# Designing a minibinder against a HigB family toxin

The target is a HigB family toxin of a type II toxin-antitoxin system, from Solidesulfovibrio.

Target sequence: MRVVSKRTLATFWTTHPQAAGPLAAWHDAISSREWKNLAELRQLSRTVDYVGGDRFVFNIAGNKFRLIVKIDFRSQLAFVRFIGTHKEYDGIDNVSSV

Starting binder sequence: QRPERILSAFEAAAESLLSQSPSSEAAELIEIIIEMARKAHRSDYTRRNLEKFLEILEFMEELLDEDGDAEAVEIIRVFKRIVRAMLQ

Folding the sequences together gives this model.
Amino acid sequence: MRVVSKRTLATFWTTHPQAAGPLAAWHDAISSREWKNLAELRQLSRTVDYVGGDRFVFNIAGNKFRLIVKIDFRSQLAFVRFIGTHKEYDGIDNVSSV
Amino acid sequence: QRPERILSAFEAAAESLLSQSPSSEAAELIEIIIEMARKAHRSDYTRRNLEKFLEILEFMEELLDEDGDAEAVEIIRVFKRIVRAMLQ
């Protein structure tokens, strides 16, 4: 699955060093194969959750960071919509539309 | 020869759009679209591959329209017109 973009993740981990290893590992894992549905994504991360609007929420570095991606399974594209702290995530009004 | 002209059309459109100094996000999308065009070129632009390309462009358009990014939506629409012309 292709992530749009690794640059967005790298910009975040430059200012959040605790996220760098976990985000790089997540990027490598998601990029290593195709993922057909939520059940397969849970093999990568058992806590991944669907929040509507094709958006999926991953926990990064335990509960420290949240990653929201918009996924099209047919094209195998994942668009980074949000990367931030758990506190910043809790402040999002409509996670299904970020 | 047709495949080469098709790829050249995508590359010419990308060059023109990039010369207009788009946002960083729009420039990334143009690069992704060109990579997809090059992948489709390697598969000889089959109808199946062009239909998949159009679906991806429609997904990108929907995403950018939700964001209110009119510049990027117009960029996607340029590439959609090229793909639709090939499917006729």

Every structure and every outcome described here was computed by a predictive model, and none has been tested at the bench.

## Step 1: E35L

This replacement swapped an acidic residue on the binder's helix 2 for a greasy one of similar length. The working design, here still the starting sequence, had no reliably predicted placement on the target, so E35 could not be assigned a partner.

The predicted binding outlook for E35L was negative, and the working design stayed as it was. L35 had no dependable placement either, so the contacts cannot explain the drop. What certainly changed was the loss of a negative charge.

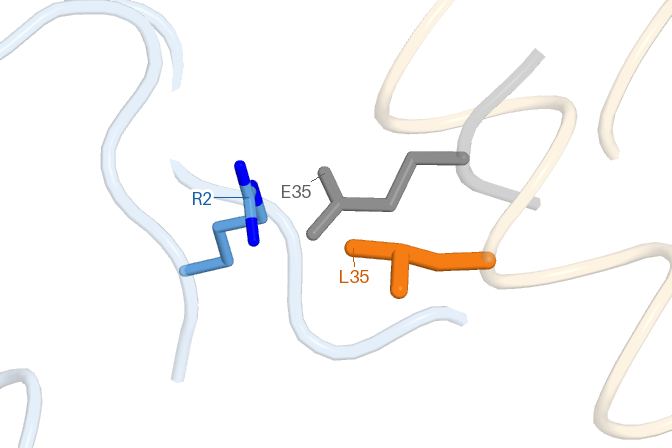
Close-up of E35L with target residue R2; the old side chain is gray, the new one orange and the target blue. Throughout, dashed lines are the polar contacts of just the one model drawn; the discussion ignores those that don't recur across predictions.

## Step 2: I32E, K52Q, E66Q

Three replacements were made together. I32E put a charge in place of a greasy residue on helix 2, while K52Q and E66Q, both on helix 3, removed one positive and one negative charge. None of the old residues had a trustworthy contact to lose.

Against the target, the triple variant was predicted to perform worse than the working design, which was kept. The new side chains could not be placed with confidence, and the three effects cannot be separated.

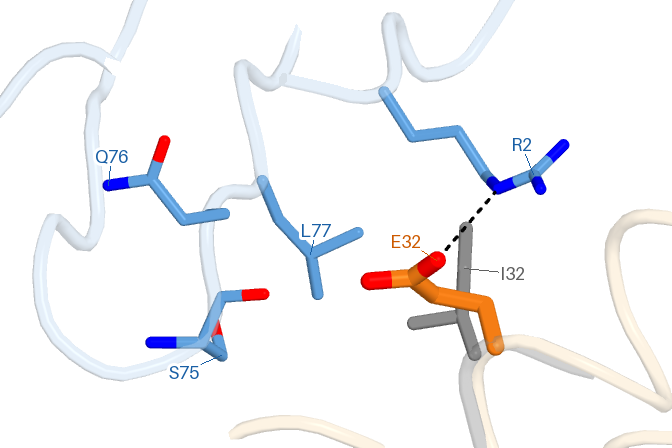
Close-up of I32E, with the old binder laid onto the new pose, beside target residues R2, S75, Q76 and L77.

## Step 3: E35Y

Position 35 was changed again, this time from glutamate to tyrosine, which is large and aromatic with a polar hydroxyl. The old residue's surroundings were still unresolved.

E35Y was computed to be affinity-lowering, and the working design did not change. No confident contacts appeared for Y35. Leucine and tyrosine differ greatly in shape but both lack the acid's charge, so the charge itself may be what was missed.

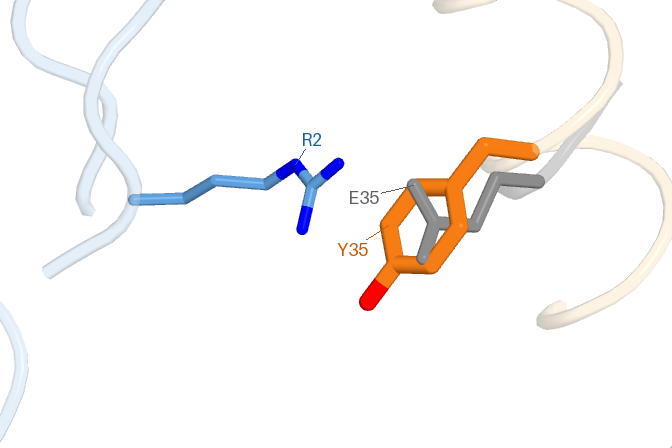
Close-up of E35Y with target residue R2.

## Step 4: E28Q, E35I, E55R

Here E28Q neutralized an acid on helix 2, E35I put a branched greasy residue at position 35, and E55R reversed a charge on helix 3. As before, the working design offered no reliable contacts for these positions.

Set against the working design, this variant's predicted binding was inferior, and it was set aside. Its own placement was also uncertain. E35I fits the pattern of uncharged residues doing poorly at 35, but the other two replacements could equally have contributed.

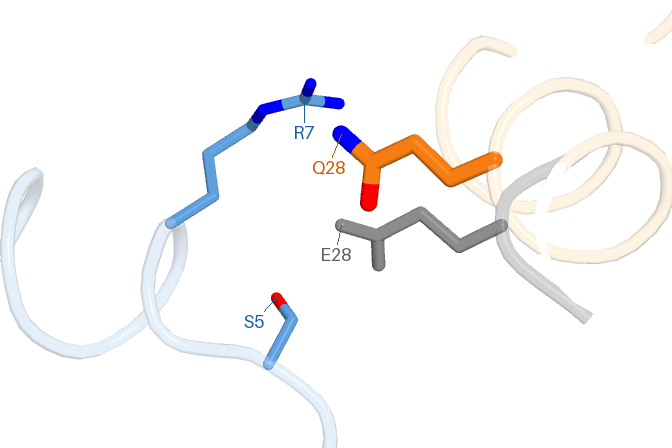
Close-up of E28Q with target residues S5 and R7.

## Step 5: E28M, I56Y, F59Y

E28M replaced an acid on helix 2 with a flexible greasy residue. On helix 3, I56Y introduced a much bulkier aromatic side chain, and F59Y added a hydroxyl to an existing ring. None of the three original residues had an established partner.

With these replacements made, the binder was predicted to grip the target more loosely than the working design did, so the latter was retained. With no confident placement, the model gave no contact-based reason. Extra bulk at 56 is one possible cause among several.

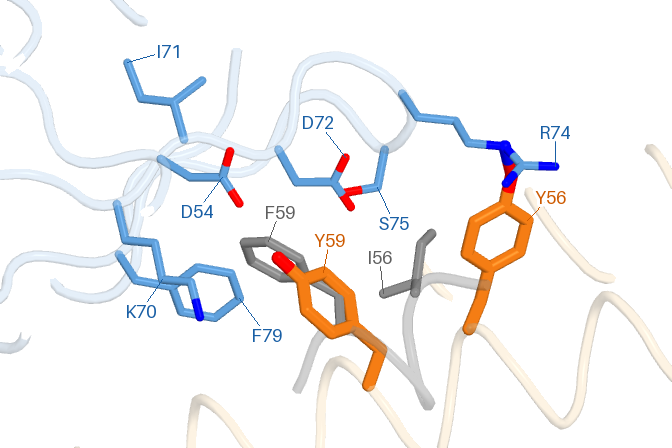
Close-up of F59Y and I56Y with target residues D54, K70, I71, D72, R74, S75 and F79.

## Step 6: I56V, L63V

Both replacements were on helix 3, and both exchanged a greasy residue for the smaller valine. The old I56 and L63 still had no reliably predicted contacts.

Carrying I56V and L63V, the binder was predicted to form a far stronger interaction with the target than the working design, and it became the new working design. It now had a confident placement: V56 lay against S75 and L77, and V63 against K70 and F79. Shorter side chains may have let helix 3 sit closer to the target, though neither valine was tested alone.

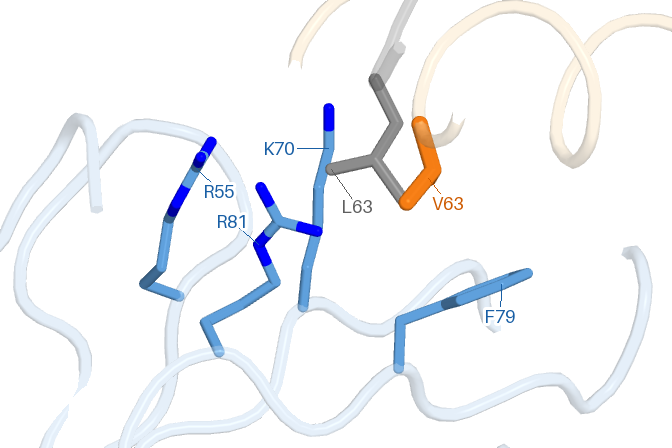
Close-up of L63V with target residues R55, K70, F79 and R81.

## Step 7: E62Y

In the working design, E62 on helix 3 formed a salt bridge with the target's K70 while also sitting near the like-charged D54. The replacement put an aromatic ring there.

The predicted binding outlook for E62Y was negative, and E62 was kept. Y62 made only slight contact with K70. Elsewhere, the salt bridges from E28 to R7 and from E66 to R55 disappeared, as did L29's contact with F79, while M60 gained one with F79. Tyrosine cannot replace the acid's charge pairing with K70, which probably contributed.

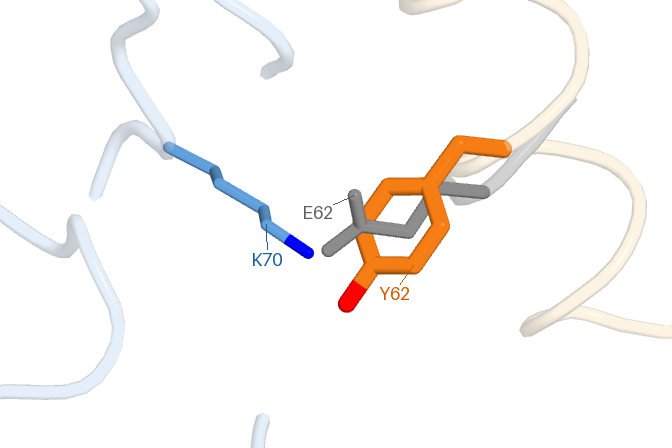
Close-up of E62Y with target residue K70.

## Step 8: E55L

E55, on helix 3, formed a salt bridge with R74 in a loop of the target. Leucine gave up that charge for a greasy side chain of similar size.

Against the target, the E55L variant was predicted to perform far better than the working design, and it took over that role. L55 now packed against R74, and F59 gained a contact with I71. Arginine has a long hydrocarbon stretch that leucine can cover, so packing may have more than repaid the lost salt bridge, although the contacts alone do not account for so large a gain.

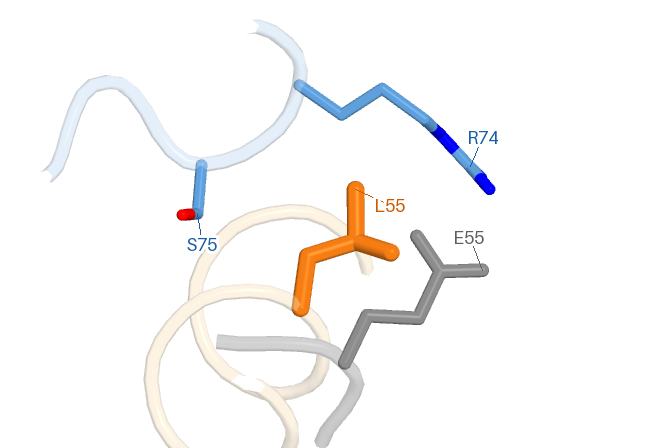
Close-up of E55L with target residues R74 and S75.

## Step 9: V56R, E66Y, D67N

All three replacements fell on helix 3. V56 had been packed against S75 and L77, E66 had formed salt bridges with R55 and K70, and D67 had one with R81. The newcomers were a long positive residue, an aromatic one and an uncharged amide.

This triple variant was computed to be strongly affinity-lowering, and the working design stood. The confident placement was lost altogether. Two acids facing basic target residues had gone and a positive charge had been added, a likely mismatch with this basic surface, but the shares cannot be divided.

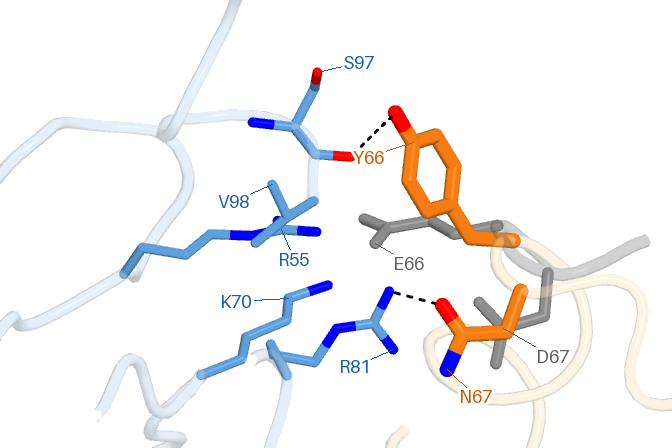
Close-up of E66Y and D67N with target residues R55, K70, R81, S97 and V98.

## Step 10: L55A, E62K

L55A cut back the side chain that packed against R74. E62K reversed the charge of the residue that bridged to K70 and sat near D54.

Set against the working design, this variant's predicted binding was far inferior, and it was not carried forward. Neither A55 nor K62 kept a steady contact with the target. L29 lost F79, F59 lost I71, and the salt bridge between the binder's K52 and the target's E34 vanished; M60 picked up F79. Alanine is probably too short to cover R74, but the charge reversal came with it.

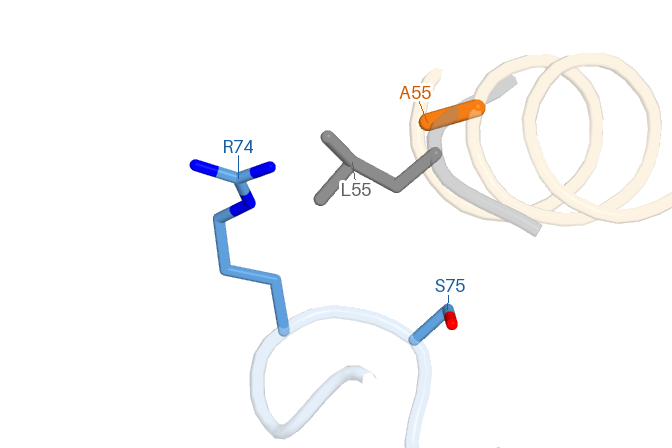
Close-up of L55A with target residues R74 and S75.

## Step 11: K52Q, V56D, E62P

K52 had formed a salt bridge with the target's E34, V56 had packed against S75 and L77, and E62 had bridged to K70 near D54. The replacements were a neutral amide, an acid and a proline, all on helix 3.

With these made, the binder was predicted to grip the target far more loosely than the working design did, and the latter remained. No confident placement survived. Proline disrupts helices, so E62P may have disturbed helix 3 itself, while V56D put a charge where a greasy residue had packed.

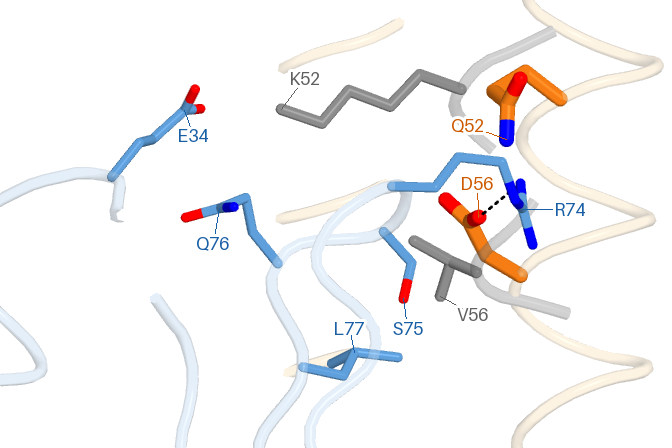
Close-up of V56D and K52Q with target residues E34, R74, S75, Q76 and L77.

## Step 12: E28F, F59L, E62L

E28 had touched S5 and formed a salt bridge with R7. F59 had been the broadest contact of the three, its ring lying against K70, I71, D72, L77 and F79. E62 had bridged to K70 near D54. All three became greasy residues, with F59 losing its aromatic ring.

Carrying these replacements, the binder was predicted to form a far weaker interaction with the target than the working design, which was kept. Again the placement was lost. Leucine covers less area than phenylalanine, and two acids near basic residues were gone; any of these losses could have mattered.

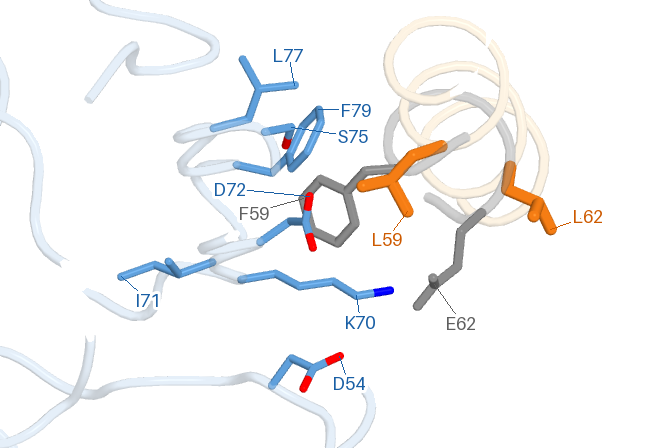
Close-up of F59L and E62L with target residues D54, K70, I71, D72, S75, L77 and F79.

## Step 13: F10Y, E62K

F10, on helix 1, had no steady contact with the target, and F10Y only added a hydroxyl. E62K again reversed the charge beside K70 and D54.

The predicted binding outlook for this pair was negative, and the working design was unchanged. K62 did form a salt bridge with D54, but it now sat near the like-charged K70, and F59 lost its contact with I71. Exchanging one pairing for the other apparently brought no benefit, though F10Y cannot be fully excluded as a factor.

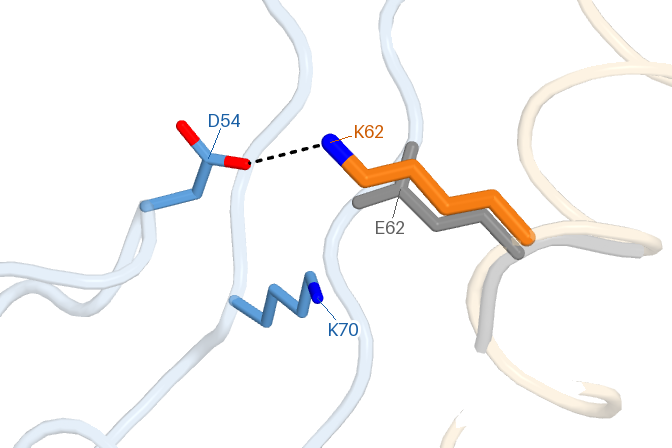
Close-up of E62K with target residues D54 and K70.

## Step 14: L29T

L29, on helix 2, packed against V4 and F79, two greasy residues in the target's strands. Threonine is smaller and partly polar.

Against the target, the L29T variant was predicted to perform worse than the working design, so L29 stayed. T29 still touched F79 but no longer reached V4. As the only replacement made, it points to the loss of greasy surface as the likely reason.

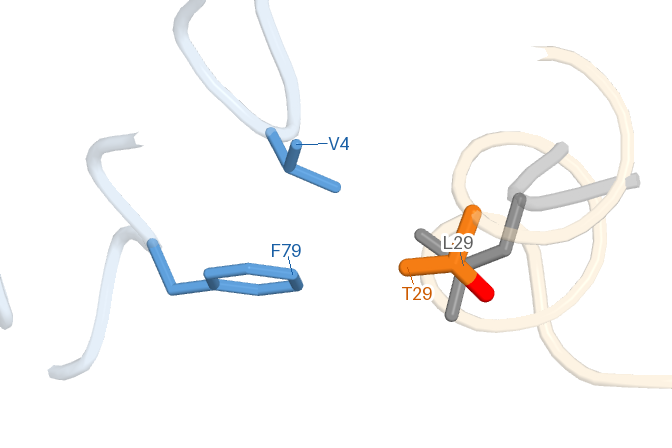
Close-up of L29T with target residues V4 and F79.

## Step 15: E28Q, M36E, R84E

E28 touched S5 and formed a salt bridge with R7. M36, also on helix 2, and R84, on helix 4, had no steady contact with the target. The replacements neutralized the first and made the other two acidic.

This triple variant was computed to be affinity-enhancing, by a plain margin, and became the new working design. Q28 hydrogen-bonded through its side chain to the backbone of V3 and packed against V4 and S5, while E36 formed a salt bridge with R2. I32 gained L77, K39 came near the like-charged R2, and K52 lost E34. The new charge pairing at R2 may have helped; E84 touched nothing steadily.

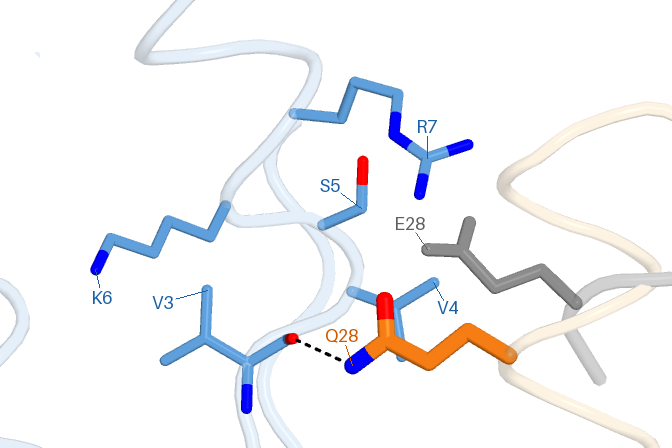
Close-up of E28Q with target residues V3, V4, S5, K6 and R7.

## Step 16: S21G, S24D

S21 sat in a loop without steady target contact, and S24, on helix 2, packed against R7. S21G removed a small side chain, and S24D introduced an acid near that arginine.

Set against the working design, this variant's predicted binding was indistinguishable, and the working design was left as it was. D24 kept its contact with R7 and added a salt bridge, while G21 touched nothing steadily. The contacts do not show why the extra salt bridge brought no gain.

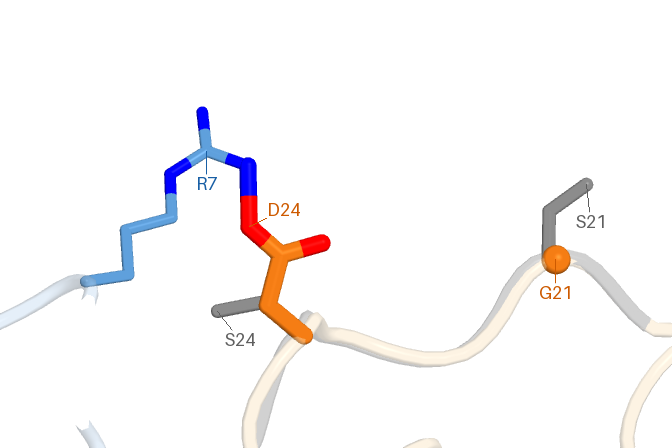
Close-up of S24D and S21G with target residue R7.

## Step 17: A9S, L29T, V73A

L29 was still packed against V4 and F79. A9, on helix 1, and V73, on helix 4, had no steady target contact; they became slightly more polar and smaller, respectively.

With these made, the binder was predicted to grip the target far more loosely than the working design did, and it was dropped. T29 only grazed F79. S24 lost R7, V56 lost S75 and F59 lost I71, while M60 gained F79. The result agrees with the earlier loss at L29T, but A9S and V73A may have added to it.

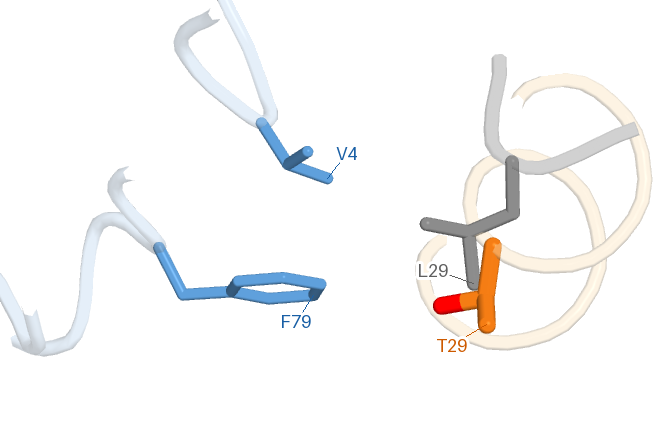
Close-up of L29T with target residues V4 and F79.

## Step 18: T46S, D67L

T46, in a loop, had no steady contact with the target. D67, on helix 3, formed a salt bridge with R81, which leucine could not maintain.

Carrying T46S and D67L, the binder was predicted to form a far weaker interaction with the target than the working design, which therefore stood. L67 made only marginal contact with R81. E66 gained a salt bridge to R81, yet this evidently did not compensate. Losing the acid opposite R81 is the likelier cause, since S46 touched nothing steadily.

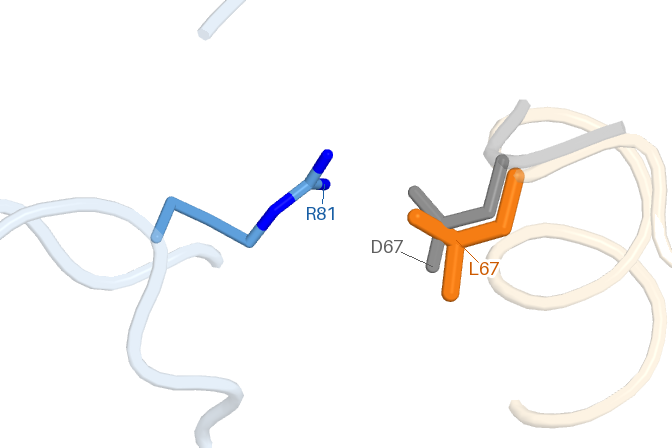
Close-up of D67L with target residue R81.

## The best design

The best design was the one reached at step 15, carrying I56V, L63V, E55L, E28Q, M36E and R84E. It was predicted to bind far better than the starting sequence, with a confidently modelled interface.

Final binder sequence: QRPERILSAFEAAAESLLSQSPSSEAAQLIEIIIEEARKAHRSDYTRRNLEKFLLVLEFMEEVLDEDGDAEAVEIIRVFKRIVEAMLQ

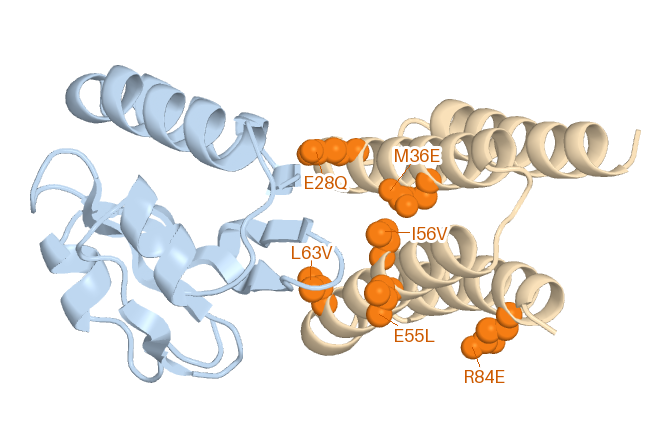
The whole final complex, with the target pale blue, the binder pale orange and the side chains that differ from the start shown as orange spheres.

## What this target wants from a binder

The predictions favor two binder helices, 2 and 3, that combine a greasy core with acids facing the target's basic residues.

In the core, F59 spans K70, I71, D72, L77 and F79, and it is best left as phenylalanine: both tyrosine and leucine appeared only in losing combinations. L29 should stay large and greasy to cover V4 and F79, since threonine alone was predicted to weaken binding. Valine suits position 56, where tyrosine, arginine and aspartate all came with losses, and valine at 63 arrived in the same favorable step. Leucine at 55, against R74, has the clearest support, having produced a large predicted gain on its own.

Around that core, acids are favored. E62 pairs with K70 despite the nearby D54, and no replacement there improved the prediction, though only tyrosine was tried alone. E66 faces R55 and K70, and D67 faces R81; the evidence for keeping them comes from combined replacements. At E35, which pairs with R2 in the final model, leucine and tyrosine each did worse alone. E36 adds a second partner for R2, but its benefit was not isolated.

Position 28 is less settled. Glutamine hydrogen-bonds to the V3 backbone in the best design, yet it also appeared in an early losing combination. Nor does every added salt bridge pay, as S24D showed. The predictions advise against trimming the greasy contacts, placing positive charge at 56, or trading away acids that face R2, K70 and R81.